Designing a minibinder for a wheat pentatricopeptide repeat protein

The target is a pentatricopeptide repeat-containing protein from Triticum aestivum.

Target sequence: MGVQPNTVVYHSLVQGLCTHGDLAKAKELVSEMMNKGIARPNIAFFSSIMGSLCNEGRVMEAHHIFDLVTDIGEKPDIIMFTMLIDGYCLVGKMDKACGVLDAMVSAGIEPNVVTYNLCF

Starting binder sequence: SEELKEKYEKFIEFQKQLIESVLEAIAKSGDSEEKENLKVLLDYRENRLKYFEEHPEEFEKLLEKQAQ

Structure prediction before any mutation:
């Protein structure tokens, strides 16, 4: 793996900022990584953080990370959409879960047996 | 609190049923990308079960969020 030492430090800082809800600084740090040519966190990195937040019932914080992913120019994948839908179901916010499902379809990501069986 | 304990036990049992559902979907899947996504979702649900088993006091907070 061609991972530079600076990459590990930046990823740890981004994770800490996301976990503590300082998403403005996390976004700035990701932008700095892009400017310096340092490998920025991938989708799987953010989805892991989202999963932990959702499982603790901190779904709005997970949703802000979901939004951060789109703000940095990445497209959320089926895993991120599914986790967010499931998180809202967990905390009983079914209207928000339906809203995320609508956004998933609008983004061209087709819900499948995995999404429906795991969330509903 | 007997009501809370009963709700907690039903919640835990439901989480276990969801995990079994994902395991069944993995076993039936013939697509490697779908299988990898299911494994990520399996890990996600197993972590939820572990969290609430290790922190049963957090279940009451969850019920409060559901009531809002």

All structures and binding effects described here are computed predictions, not measurements.

Problem 1. Each round tests a variant against the reference, the best design so far, initially the starting binder. The swap L41Y replaces a leucine in the binder's second helix that rests on target Thr82. Which is predicted to bind more strongly, variant or reference?

Solution. The variant appears stronger in the prediction and becomes the reference. Tyr41 spans target Ile79, Thr82 and Met83, so its larger ring probably covers this mostly nonpolar patch better. The pose shifts: binder Glu36 gains a hydrogen bond to target Asn42, Glu36 and Val40 reach target Ala44, and binder Gln66 loses its hydrogen bond to the target's Leu90 backbone.

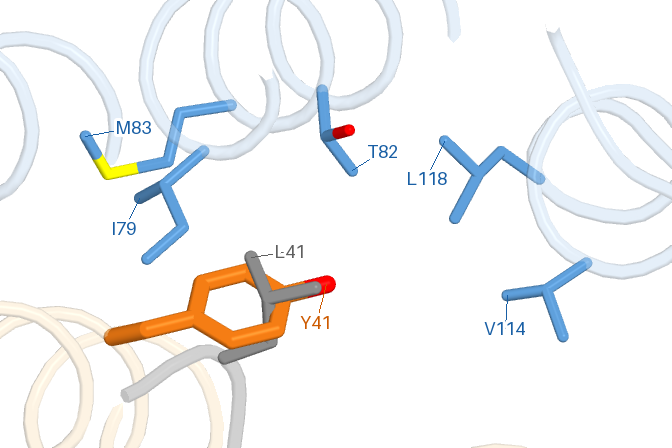
L41Y, with the old side chain gray, the new one orange, and target residues including Ile79, Thr82 and Met83 blue. In every panel, a dashed line is a polar contact in that particular model; the text counts only contacts that most of the models share.

Problem 2. Binder Asn47, in the second helix, only grazes target Asn55. Is the N47P variant predicted to bind more tightly than the reference?

Solution. No; predicted binding is far weaker, and no reliable pose emerges. Proline lacks the backbone hydrogen a helix needs and probably distorts this one.

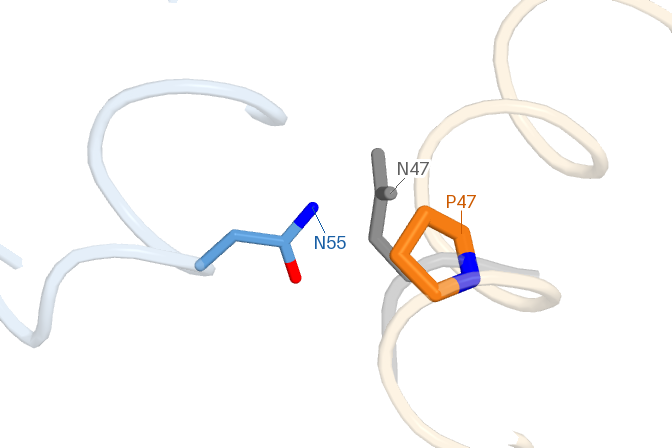
N47P beside target Asn55.

Problem 3. Binder Tyr44, in the second helix, lies against target Gly51, Cys54, Asn55, Met83 and Asp86, and hydrogen-bonds to Asp86. True or false: Y44T is predicted to bind less tightly than the reference.

Solution. True, by a wide margin. Thr44 touches only Asn55, apparently too short to fill the ring's place. The binder shifts, bringing its Phe14 and Gln15 to target Asp86 and breaking its Glu36 contacts.

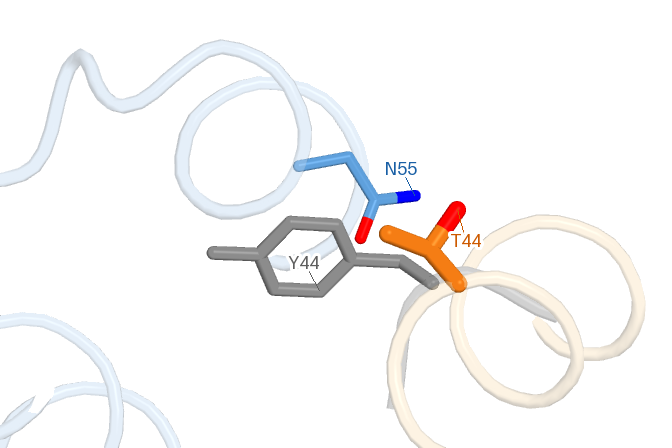
Y44T near target Asn55, with the old binder overlaid on the new pose.

Problem 4. Y44N+L62V changes the same tyrosine along with third-helix Leu62, which touches target Leu90 and Phe120. Categorise the predicted effect: affinity-enhancing, affinity-reducing or affinity-neutral.

Solution. Strongly affinity-reducing in the prediction, with no dependable pose. Losing the ring is a plausible cause, given the previous round, but the two swaps cannot be separated.

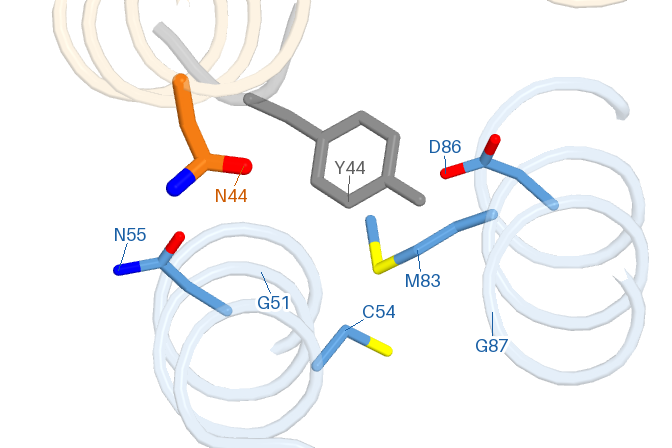
Y44N with target Gly51, Cys54, Asn55, Met83 and Asp86.

Problem 5. Binder Asn37, in the second helix, just brushes target Ile43, Ala44, Asp77 and Ile79. Rank N37Q against the reference: which is predicted to bind more strongly?

Solution. The variant is predicted to be stronger and becomes the reference. Gln37 hydrogen-bonds to target Ser47 and Asp77 and lies against Ile79. One extra carbon seems to bring the amide within reach of its partners.

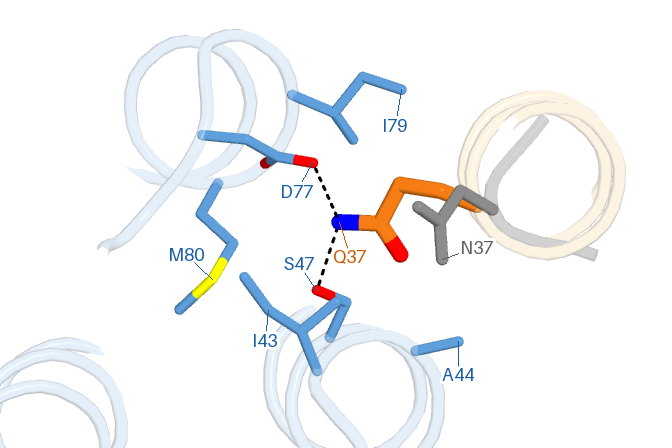
N37Q among target Ile43, Ser47, Asp77 and Ile79.

Problem 6. Binder Phe52, in the second helix, leans on target Leu90. Does F52R give tighter predicted binding than the reference?

Solution. No; computed binding is much weaker, and the pose is uncertain. A charged side chain is probably a poor substitute for a nonpolar ring against leucine.

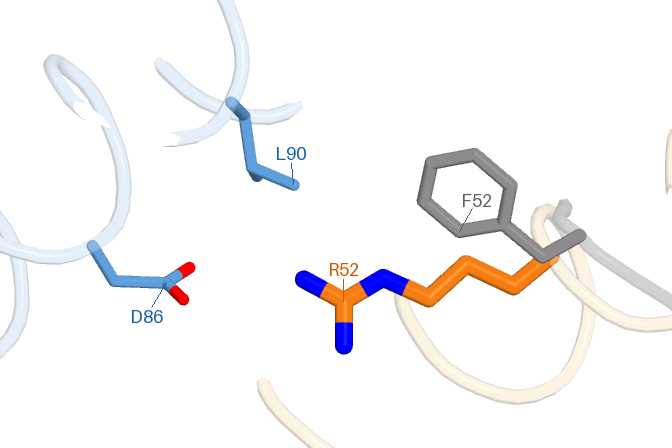
F52R near target Asp86 and Leu90.

Problem 7. Binder Arg48, in the second helix, hydrogen-bonds to target Asn55 and touches Leu90. True or false: R48S is predicted to bind less tightly than the reference.

Solution. True; predicted binding falls sharply, and the model cannot place the binder reliably. Serine presumably lacks the length to meet both residues.

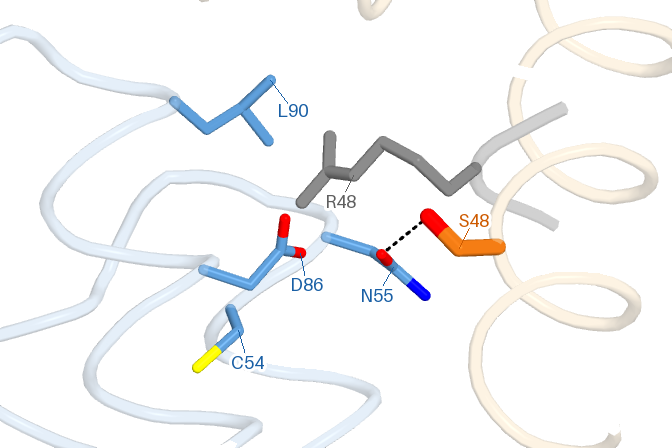
R48S with target Asn55, Asp86 and Leu90.

Problem 8. Binder Leu63, in the third helix, scarcely meets target Phe120. Is L63S predicted to enhance affinity, reduce it or leave it alone?

Solution. It is affinity-neutral in the prediction, so the reference stays. Ser63 makes no lasting contact, suggesting that the leucine contributes little.

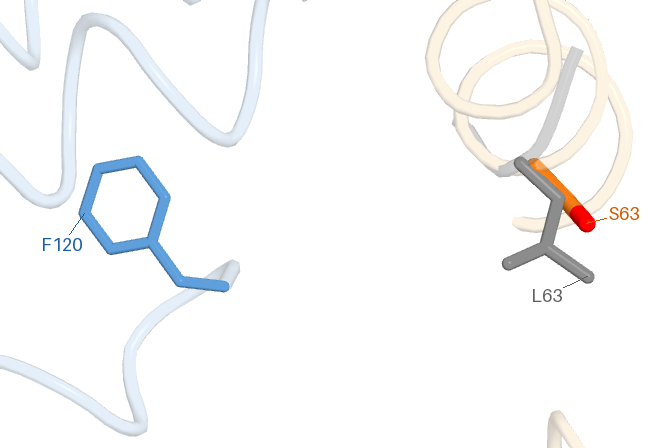
L63S near target Phe120.

Problem 9. Binder Phe11, in the first helix, has no consistent target contact in the reference. Which is predicted to bind more strongly, F11K or the reference?

Solution. Neither; their predictions look equivalent, and the swap is dropped. Lys11 reaches target Phe120, but a new contact need not bring a benefit.

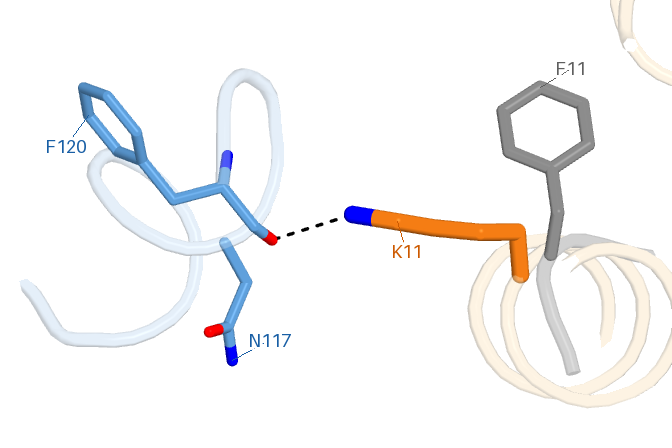
F11K near target Asn117 and Phe120.

Problem 10. Y44K replaces the binder tyrosine that lies between target Gly51 and Met83 and hydrogen-bonds to Asp86. Is the variant predicted to bind more tightly than the reference?

Solution. No; modelled binding is far weaker, with no trustworthy pose. Lysine could in principle pair with Asp86, but its slim, flexible chain probably cannot replace a broad ring.

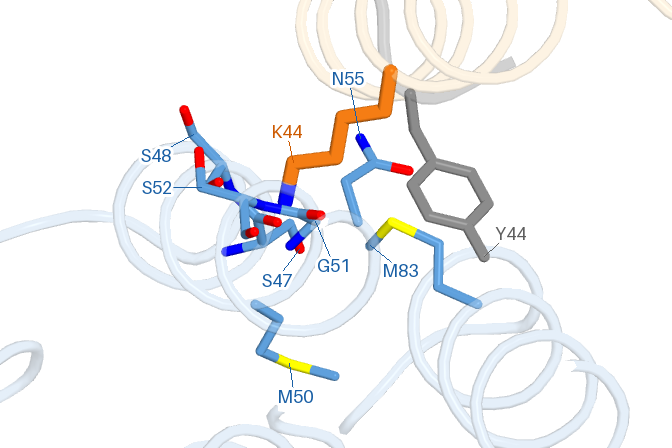
The Y44K variant overlaid on the earlier pose, with target Gly51, Asn55 and Met83.

Problem 11. Binder Val40, in the second helix, nestles against target Ala44, Ser47 and Ser48. True or false: V40P is predicted to bind less tightly than the reference.

Solution. True, and the predicted loss is large. No convincing pose forms. As at position 47, proline likely disturbs the helix that carries the main contacts.

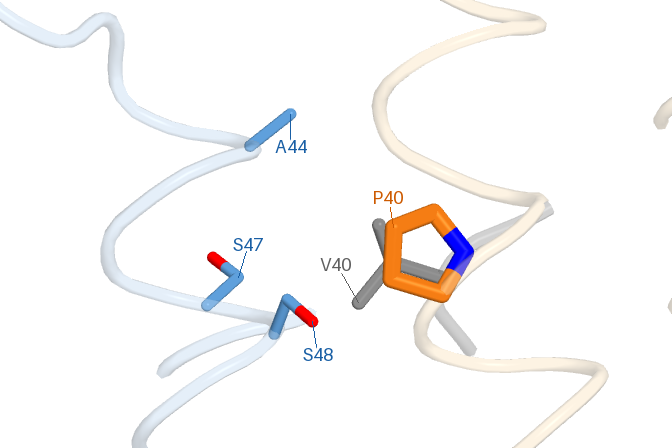
The V40P variant overlaid on the earlier pose, with target Ala44, Ser47 and Ser48.

Problem 12. R48Y replaces the binder arginine that meets target Asn55 and Leu90. Categorise its predicted effect on affinity: enhancing, reducing or neutral.

Solution. Sharply affinity-reducing, as computed. Tyr48 still touches Leu90 but loses Asn55. Taken with R48S, this suggests that bulk is not enough and that arginine's long reach and charged, hydrogen-bonding tip matter.

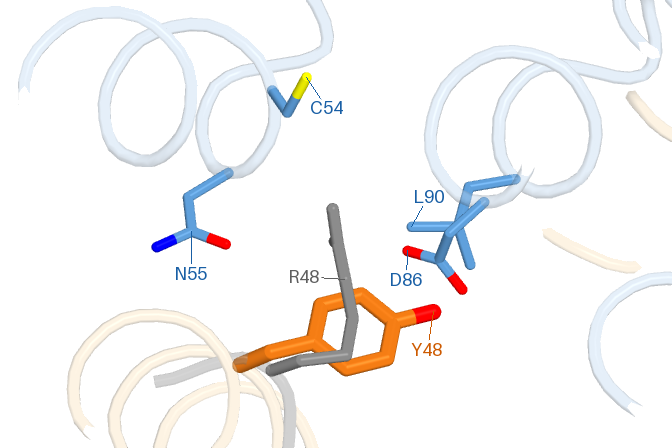
R48Y with target Asn55, Asp86 and Leu90.

Problem 13. Y51H+L62M changes the binder's second-helix Tyr51, which has no regular target contact, and third-helix Leu62, which rests on target Leu90. Which ranks higher in predicted binding, variant or reference?

Solution. The variant is predicted to bind more strongly, and both swaps enter the reference. His51 also stays clear of the target, Met62 keeps the Leu90 contact, and binder Tyr44 gains a backbone hydrogen bond to target Asn55. The contacts do not clearly explain the gain, and neither swap can be credited alone.

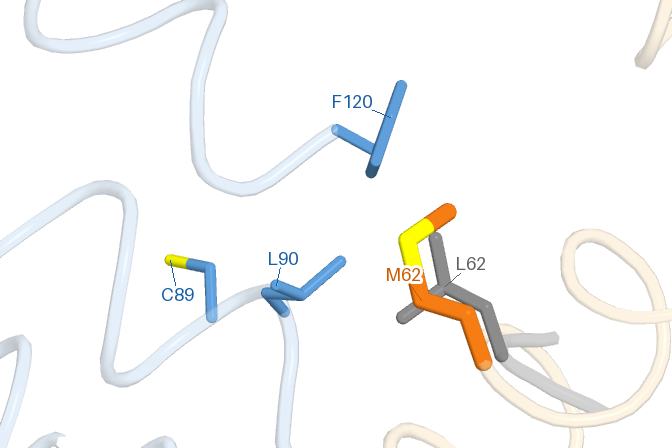
L62M near target Cys89, Leu90 and Phe120.

Problem 14. Binder Leu18, in the first helix, touches target Val114, while Lys65, in the third, touches target Val91. Is L18R+K65R predicted to bind more tightly than the reference?

Solution. No; predicted binding is much weaker. Arg18 hydrogen-bonds to the backbone of target Asn117, and Arg65 only skims target Glu56, Gly57 and Val91. The pose shifts, and binder Phe14 and Glu36 lose contacts. Either swap, or the pairing, could be responsible.

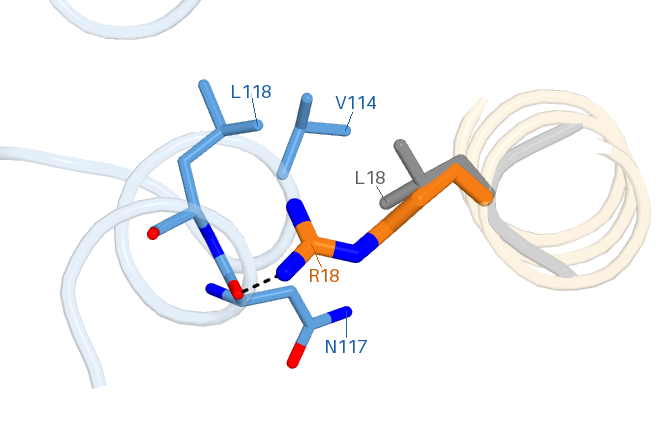
L18R near target Val114, Asn117 and Leu118, with the old binder overlaid on the new pose.

Problem 15. Binder Gln37 touches target Ile43 and Ile79 and hydrogen-bonds to Ser47 and Asp77. True or false: Q37K is predicted to bind less tightly than the reference.

Solution. True, and by a lot. Lys37 forms a salt bridge with Asp77 but gives up the other partners. The site seems to prefer a well-placed amide, able to donate and accept hydrogen bonds, to a simple opposite charge.

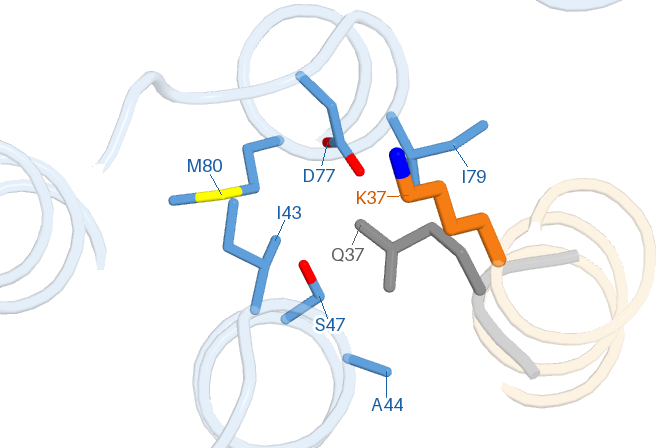
Q37K among target Ile43, Ser47, Asp77 and Ile79.

Problem 16. Y44L replaces the binder tyrosine that contacts target Gly51, Cys54, Asn55, Met83 and Asp86. Is its predicted effect affinity-enhancing, affinity-reducing or affinity-neutral?

Solution. Heavily affinity-reducing in the model, which finds no reliable pose. Nonpolar character alone appears insufficient, as leucine has neither the flat ring nor the hydroxyl.

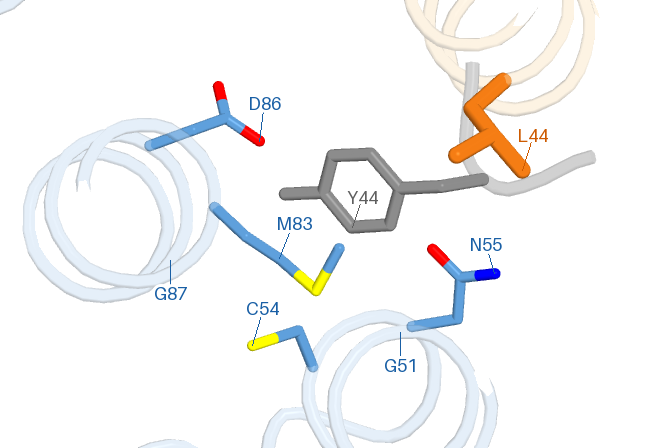
Y44L with target Gly51, Cys54, Asn55, Met83 and Asp86.

Problem 17. K65R, on its own, replaces the binder's third-helix lysine resting on target Val91. Which is predicted to bind more strongly, variant or reference?

Solution. Neither; the predictions are about level, so the reference stays. Arg65 keeps Val91 and adds a hydrogen bond to the target's Leu90 backbone. The loss in round 14 therefore probably comes from L18R, alone or in combination, perhaps because it removes a nonpolar partner for target Val114.

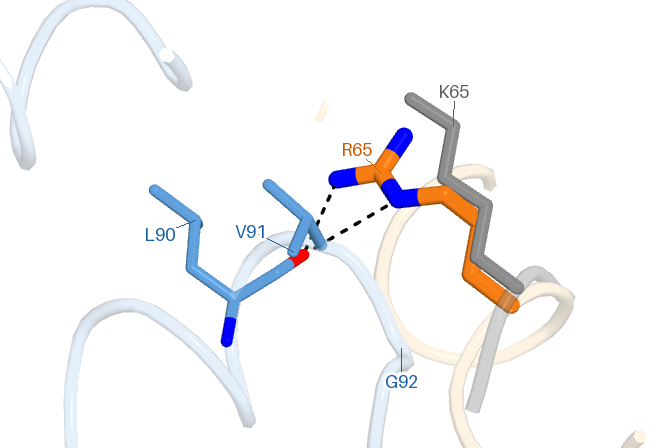
K65R beside target Leu90, Val91 and Gly92.

Problem 18. Y44S replaces the binder tyrosine that covers target Gly51 and Met83 and hydrogen-bonds to Asp86. Is the variant predicted to bind more tightly than the reference?

Solution. No; computed binding is far weaker. The binder takes a different pose, with Ser44 hydrogen-bonded to target Asn55. A hydroxyl seems of little use without the ring that fills the site and carries it to Asp86.

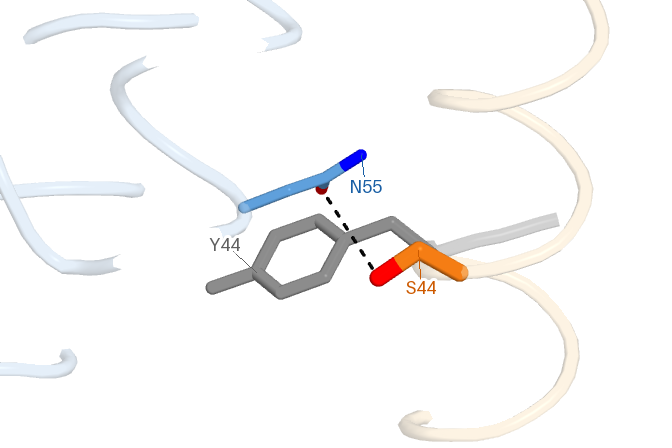
Y44S near target Asn55, with the old binder overlaid on the new pose.

The best design overall comes from round 13 and carries N37Q+L41Y+Y51H+L62M. It is predicted to bind far better than the starting binder, and its interface is modelled with confidence.

Final binder sequence: SEELKEKYEKFIEFQKQLIESVLEAIAKSGDSEEKEQLKVYLDYRENRLKHFEEHPEEFEKMLEKQAQ

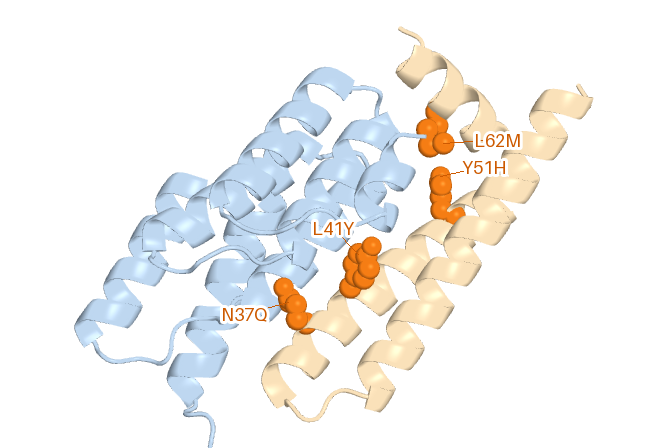
The final complex, with the target pale blue, the binder pale orange and side chains that differ from the start as orange spheres.

The predictions favor a binder whose second helix carries the interface. They call for tyrosine at 44, against target Gly51, Cys54 and Met83 and hydrogen-bonded to Asp86, and arginine at 48, reaching target Asn55, Asp86 and Leu90. They also favor glutamine at 37 for target Ser47 and Asp77, tyrosine at 41 over target Ile79, Thr82 and Met83, and a nonpolar ring at 52 against target Leu90. Binder Glu36, Val40 and Arg45 add contacts to target Asn42, Ala44 and Asp86 respectively. On the flanking helices, nonpolar residues at 18 and 62 meet target Val114 and Leu90, while 11, 63 and 65 tolerate the swaps tried singly there.

The predictions argue against proline in the second helix, small or nonaromatic residues at 44, serine or tyrosine at 48, and positive charge at 37, at 52 and probably at 18.